# Substitutions in a minibinder against a DUF433 domain-containing protein

The target was a bacterial DUF433 domain-containing protein.

Target sequence: MSTVEPIEVIHPHVERRSGIQGGRPVIKGTRFPVSSIVQNHRRGLSVDEILREFPHLQPAQVYDALSYYYDHREQIDREIEKLTDLERVAQNHPPTLQPTDDTCQGLPR

Starting binder: QHFDYPVSEDFLAVLENMAFNEAKGKPEIQYAIFEAEDENGKYYVFLKRIEDDPYPGFYFEAIRAEKINQ

Folding the sequences together gives this model.
């Protein structure tokens, strides 16, 4: 006796993976978080501008991330709020960015 | 994982994302160092650029955190 279930195709470009972004949604096959697309879009970037900023993303991935957001709005908004609060703490001391290992010899391993 | 100073997983993810955004278009940037503070004091978090497929082909991974002595 077999049961035929519909195959769900909702958000084909979004996944969660253990150990990636704390389990938060990412673009499938990448470490690129859905929340980053949402935050850039809310800052006023169009989809075209997001694709220019991240040129290896595809339009379908960006639109699917936005679609995922609106299906999970409360969850993603809470994630963004928490991450934004932690980001403010980090921004109190801007990071030091350093080049290759040769120029970073003074850094402990 | 073996940090001298414990840092929450959520805060590490924030630092990793911030380092990524600062290093976009700057392939020469291989390390990011953040100074942070909590109720126990100030500390550094050291992140290393990891090249990985597919593009955007890299991310930062926190490799060490250590207390800043006064």
């Amino acid at each position: 006796m077999s049961t035929v279930e519909p195959i769900e195709v909702i958000h084909p470009h979004v996944e969660r993976r253990s150990g990636i972004q704390g389990g938060r949604p990412v673009i499938k096959g990448t470490r690129f978080p859905v929340s980053s697309i949402v935050q850039n879009h809310r800052r006023g970037l169009s989809v075209d501008e997001i694709l220019r900023e991240f040129p290896h993303l595809q339009p379908a991935q960006v639109y699917d991330a936005l679609s995922y957001y609106y299906d999970h709005r409360e969850q993603i908004d809470r994630e963004i709020e928490k991450l934004t609060d932690l980001e403010r703490v980090a921004q109190n001391h801007p990071p030091t960015l350093q080049p290759t290992d040769d120029t970073c010899q003074g850094l402990p391993r | 994982q073996h940090f001298d100073y414990p840092v929450s997983e959520d805060f590490l993810a924030v630092l990793e994302n911030m380092a990524f955004n600062e290093a976009k278009g700057k392939p020469e940037i291989q390390y990011a160092i953040f100074e942070a503070e909590d109720e126990n004091g100030k500390y550094y978090v050291f992140l290393k650029r990891i090249e990985d497929d597919p593009y955007p082909g890299f991310y930062f991974e926190a490799i060490r955190a250590e207390k800043i002595n006064q």

All structures and effects on binding described here were predicted by a model, not measured in a laboratory.

## The helix and the sheet

With N17T and R64I in place in step 1, predicted binding was weaker than for the starting design, which remained the parent. Binder N17, on helix 1, had hydrogen-bonded to target Q21, while binder R64, on strand 3, had no consistent partner. Threonine may have been too short for that bond, but the variant could not be placed reliably.

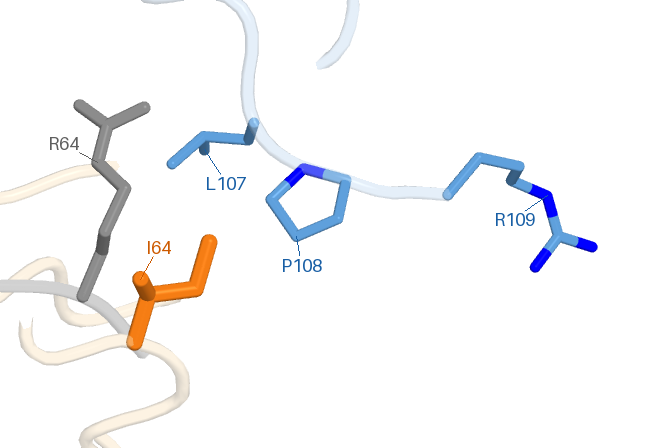
R64I near target L107, P108 and R109, with the old side chain gray, the new one orange and target residues blue. Throughout, dashed lines are the polar contacts of just the one model drawn; the text counts only contacts that most of the models share.

In step 2, the A32T/F46N mutant looked like a predicted improvement and became the parent. On strand 1, binder A32 had only grazed target T96 and L97, whereas threonine packed against target P95 and L97. On strand 2, F46N gave up contact with target L107 and P108, while elsewhere binder P56 met target H56. Threonine's branched side chain plausibly filled space that alanine left empty, though either substitution could have contributed.

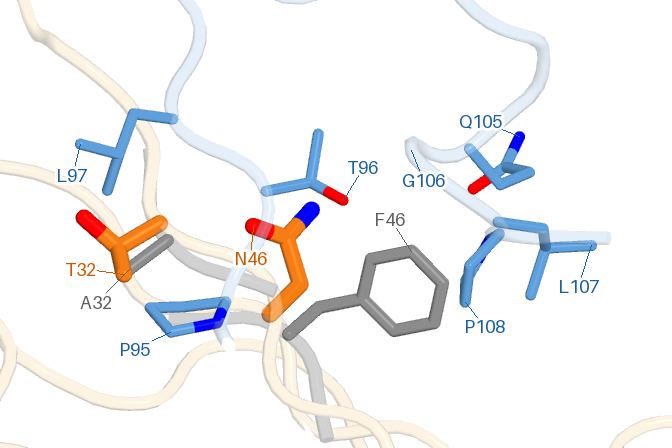
A32T and F46N with target P95, L97, L107 and P108.

## The loop and the aromatic contacts

In step 3, the E9V/Y55F form was predicted to perform on a par with the parent and was not kept. Binder helix position 9 skimmed target G22 either way. Loop position 55 still rested on target T30, H56 and L57, suggesting that the tyrosine hydroxyl added little.

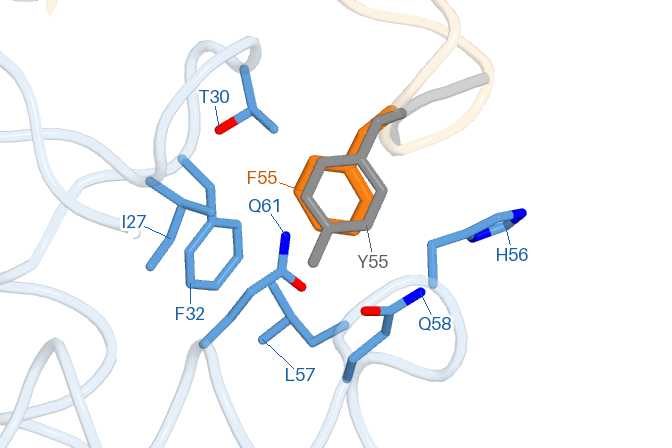
Y55F among target T30, H56 and L57.

With F34L and Y44L in step 4, modelled binding was far weaker than for the parent. Binder F34 on strand 1 had lain against target P95, and binder Y44 on strand 2 against target P108. Aromatic faces stack well on proline rings, which leucine may have failed to imitate, but there was no dependable pose to confirm this.

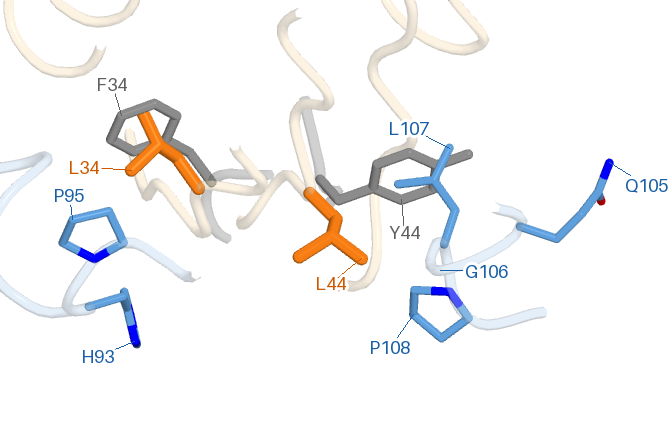
F34L and Y44L with target H93, P95, L107 and P108.

## Helix 1 and the edge strand

In step 5, the E16P/E37D mutant looked like a setback in the predictions. Binder E16 lost its salt bridge to target R31, and the new D37 on strand 1 only brushed target V89. The pose shifted, separating binder N17 from target Q21 and binder E22 from target L97. Proline lacks a backbone amide hydrogen, so it may also have distorted the helix.

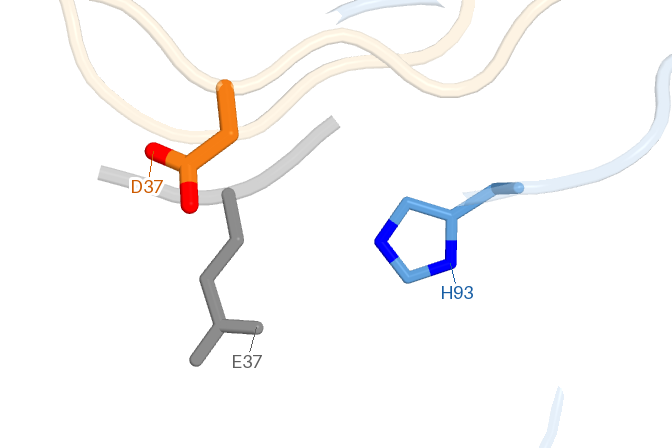
E37D near target H93.

In step 6, the D10E/A36M form was predicted to perform better than the parent and replaced it. Binder D10, on the helix, had formed salt bridges with target R24 and K82, and glutamate kept only the latter. Position 36 on strand 1, previously without a partner, now laid methionine against target H93. Binder I29 and I68 gained packing on target Q98 and L107, although other contacts lapsed, including binder K24's salt bridge to target E53. The added packing may have outweighed these losses, but neither substitution was tested alone.

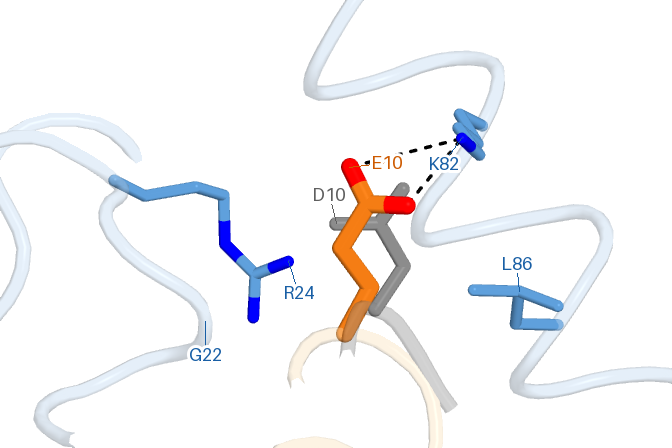
D10E with target R24, K82 and L86.

With Q30W and E35L in step 7, computed binding was about the same as for the parent, which was retained. These strand 1 positions kept their backbone hydrogen bonds to target Q98 and H93, respectively. Tryptophan lost packing on target P99, while leucine gained it on target P108. Bonding through the backbone probably made both positions tolerant.

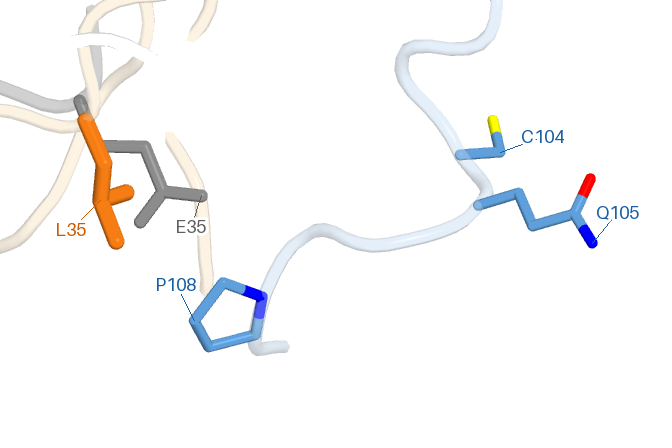
E35L beside target C104, Q105 and P108.

In step 8, the E10V/E66D mutant looked like a large predicted loss. Valine could not reproduce binder E10's salt bridge with target K82, and aspartate shortened a strand 3 side chain that had leaned on target R109. The missing charge was a plausible cause, but the model found no trustworthy placement.

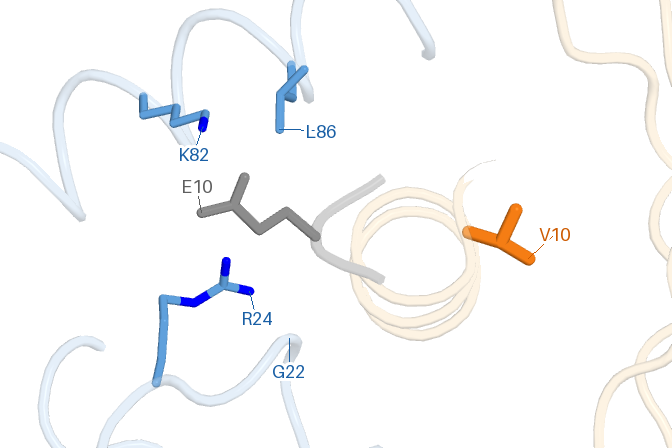
E10V laid onto the parent's pose, near target R24, K82 and L86.

## Across the sheet

In step 9, the T32A/I50E form performed far worse than the parent in the model. Restoring alanine reduced the packing on target P95 and L97 to a light touch, and the pose moved. Binder position 50, on strand 2, had no stable target contact either way. This supported a role for threonine, although the new glutamate might also have unsettled the binder's fold.

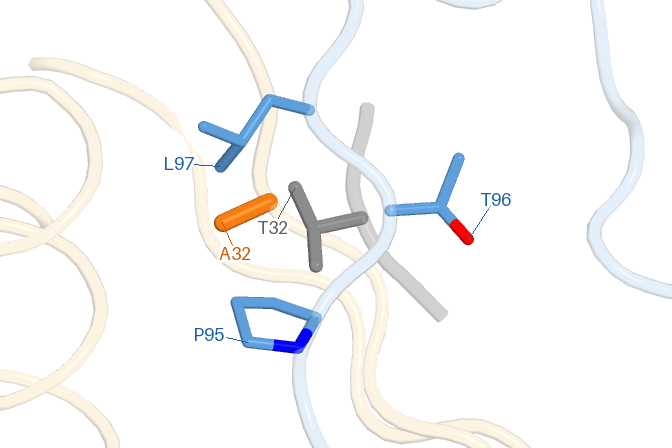
T32A against target P95, T96 and L97.

With P54S and R64K in step 10, predicted binding was stronger than for the parent, and both were carried forward. Binder loop position 54 held no lasting target contact before or after. Binder R64 had by now formed a salt bridge with target D101 but also sat near the positive target R109, and lysine did neither. Relief of that repulsion may have helped, though the contacts did not fully explain the gain.

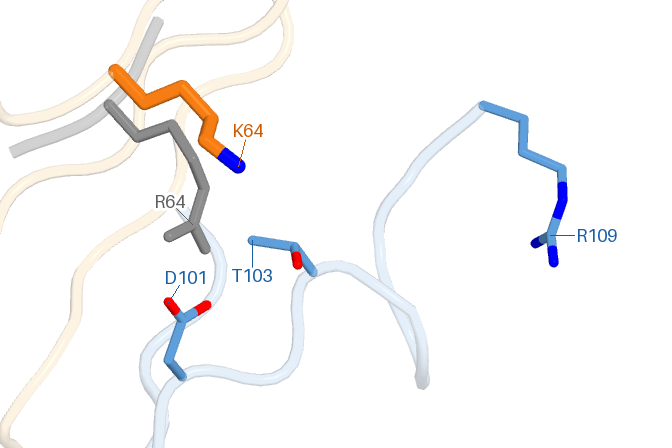
R64K with target D101, T103 and R109.

## The helix face and the neighboring strand

In step 11, the V14F/I68W mutant looked like a major setback for predicted binding. Binder V14 had fitted against L86 and E87 on the target's helix, whereas phenylalanine spread over target R24, K82, L83 and L86. Binder F11 lost target V89 and A90, and binder M18 lost target Q91, suggesting that the ring wedged the helices apart. New packing of the binder's loop residue W68 on target L107 and P108 did not rescue the design.

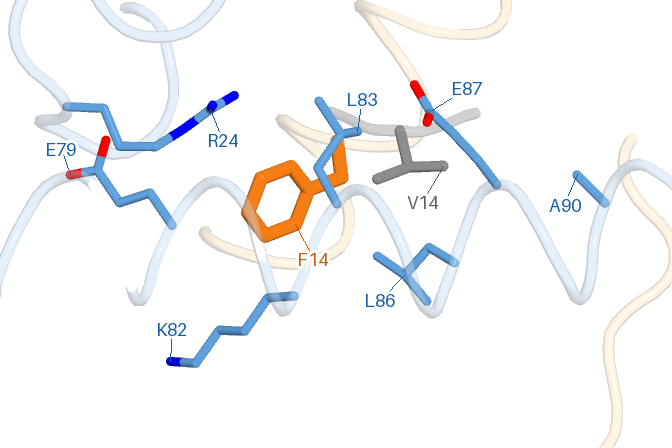
V14F among target R24, K82, L83, L86 and E87.

In step 12, the A13R/E22D form was computed to perform far worse than the parent. Binder position 13 still touched target Q21, but binder N17's hydrogen bond to that residue disappeared, perhaps crowded out by arginine. Farther along the helix, the shorter D22 kept target L97 but no longer reached target P95.

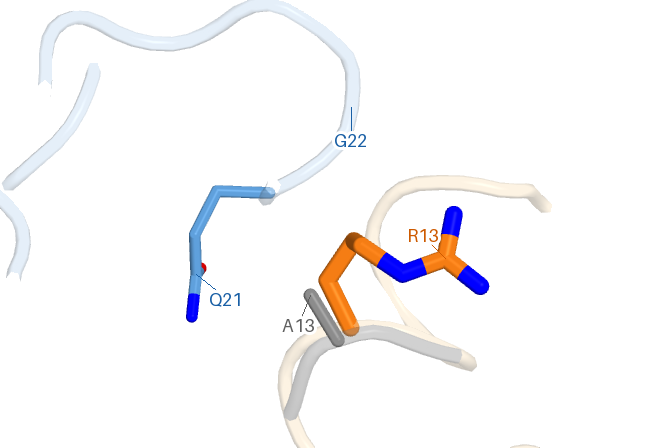
A13R beside target Q21 and G22.

With T32Q and F34H in step 13, expected binding was weaker than for the parent. Binder Q32 retained target L97 but lost P95. Binder H34 stayed on target P95 and added a hydrogen bond to the backbone of target H93, while binder I29 and Y44 lost target Q98 and L107. The new polar bond apparently did not repay the lost packing.

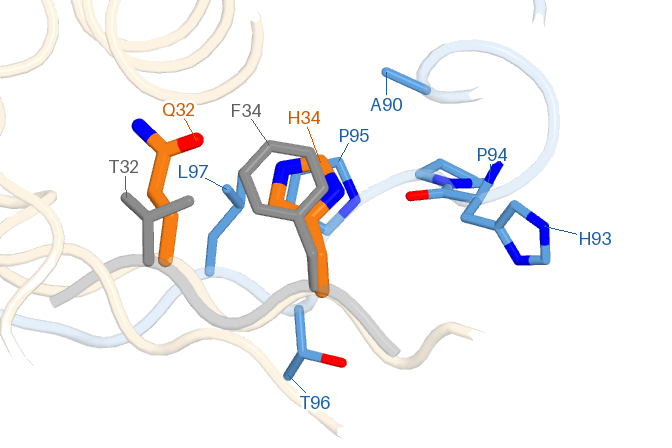
T32Q and F34H with target H93, P95 and L97.

In step 14, the E9N/V14W mutant looked like a long stride backward in the predictions. Binder position 9 lost only faint contacts around target G19 and G22. Tryptophan pressed on target L83, L86 and A90, while binder F11 and M18 lost the same contacts as with V14F. The repetition suggested that position 14 had no room for a large ring.

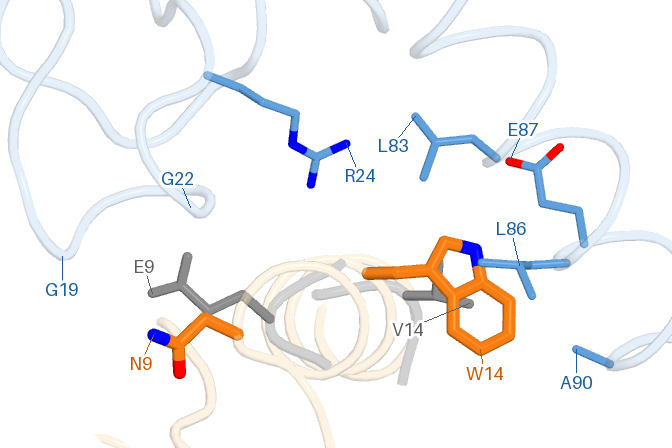
V14W and E9N with target G19, G22, L83, L86 and A90.

## The polar side of the helix

In step 15, the E16D/N17M form was predicted to perform far worse than the parent. Binder position 16 stayed only loosely near target R31. Methionine exchanged binder N17's hydrogen bond with target Q21 for packing on target E87, and binder F11 slipped off target V89. A nonpolar side chain probably suited this site poorly.

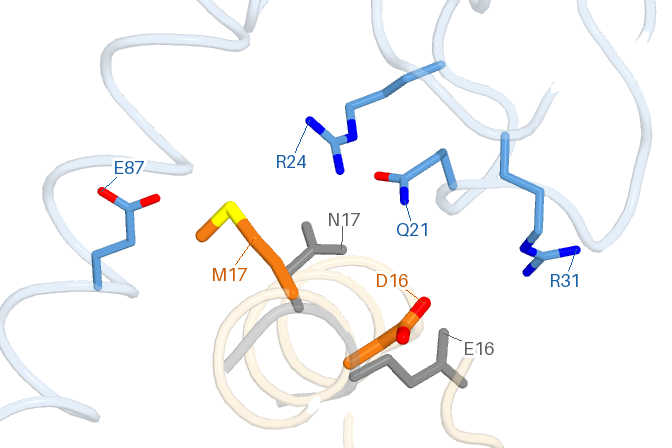
N17M and E16D with target Q21, R31 and E87.

With N17Q and N46A in step 16, modelled binding was weaker than for the parent. Glutamine kept the amide but scarcely met target Q21, suggesting that length mattered as well as chemistry. Binder A46 gained packing on target L107 and binder E16 a salt bridge to target R31, yet these did not make up the difference.

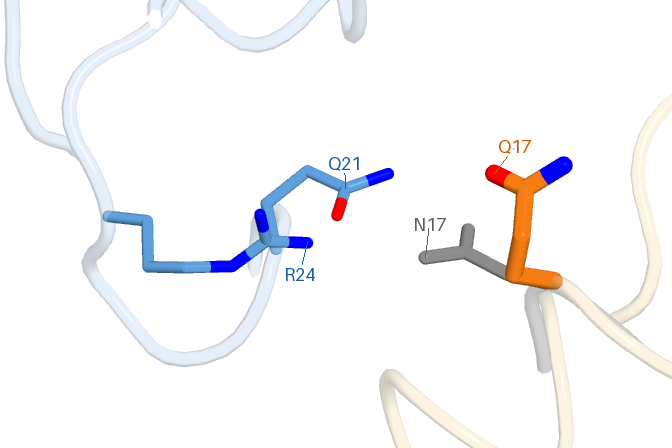
N17Q near target Q21 and R24.

## The whole interface

The best design came from step 10 and carried D10E, A32T, A36M, F46N, P54S and R64K. It was predicted to bind far better than the start, with a confidently modelled interface.

Best design: QHFDYPVSEEFLAVLENMAFNEAKGKPEIQYTIFEMEDENGKYYVNLKRIEDDSYPGFYFEAIKAEKINQ

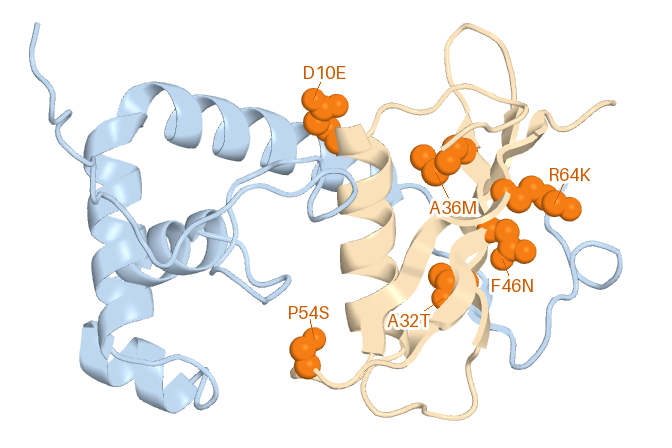
The final complex, with the target pale blue, the binder pale orange and side chains that differ from the start as orange spheres.

On the binder's helix, the predictions favored an acid at 10 for target K82, a compact valine at 14, and hydrophobic F11 and M18 against the target's L86–Q91 stretch. They also favored a small residue at 13 and asparagine at 17 for target Q21, and a glutamate at 22 long enough to reach target P95.

On the sheet, they favored backbone pairing of binder residues 30, 31 and 33 with target Q98 and T96. The preferred side chains were threonine at 32 and phenylalanine at 34 around target P95, methionine at 36 on target H93, and tyrosine at 44 near target L107.

Because substitutions came in pairs, each preference remained an inference. Designs fared worse in the predictions when they included bulky rings at binder position 14, proline in the helix, valine at 10, leucines for the aromatics at 34 and 44, or any tested replacement for N17.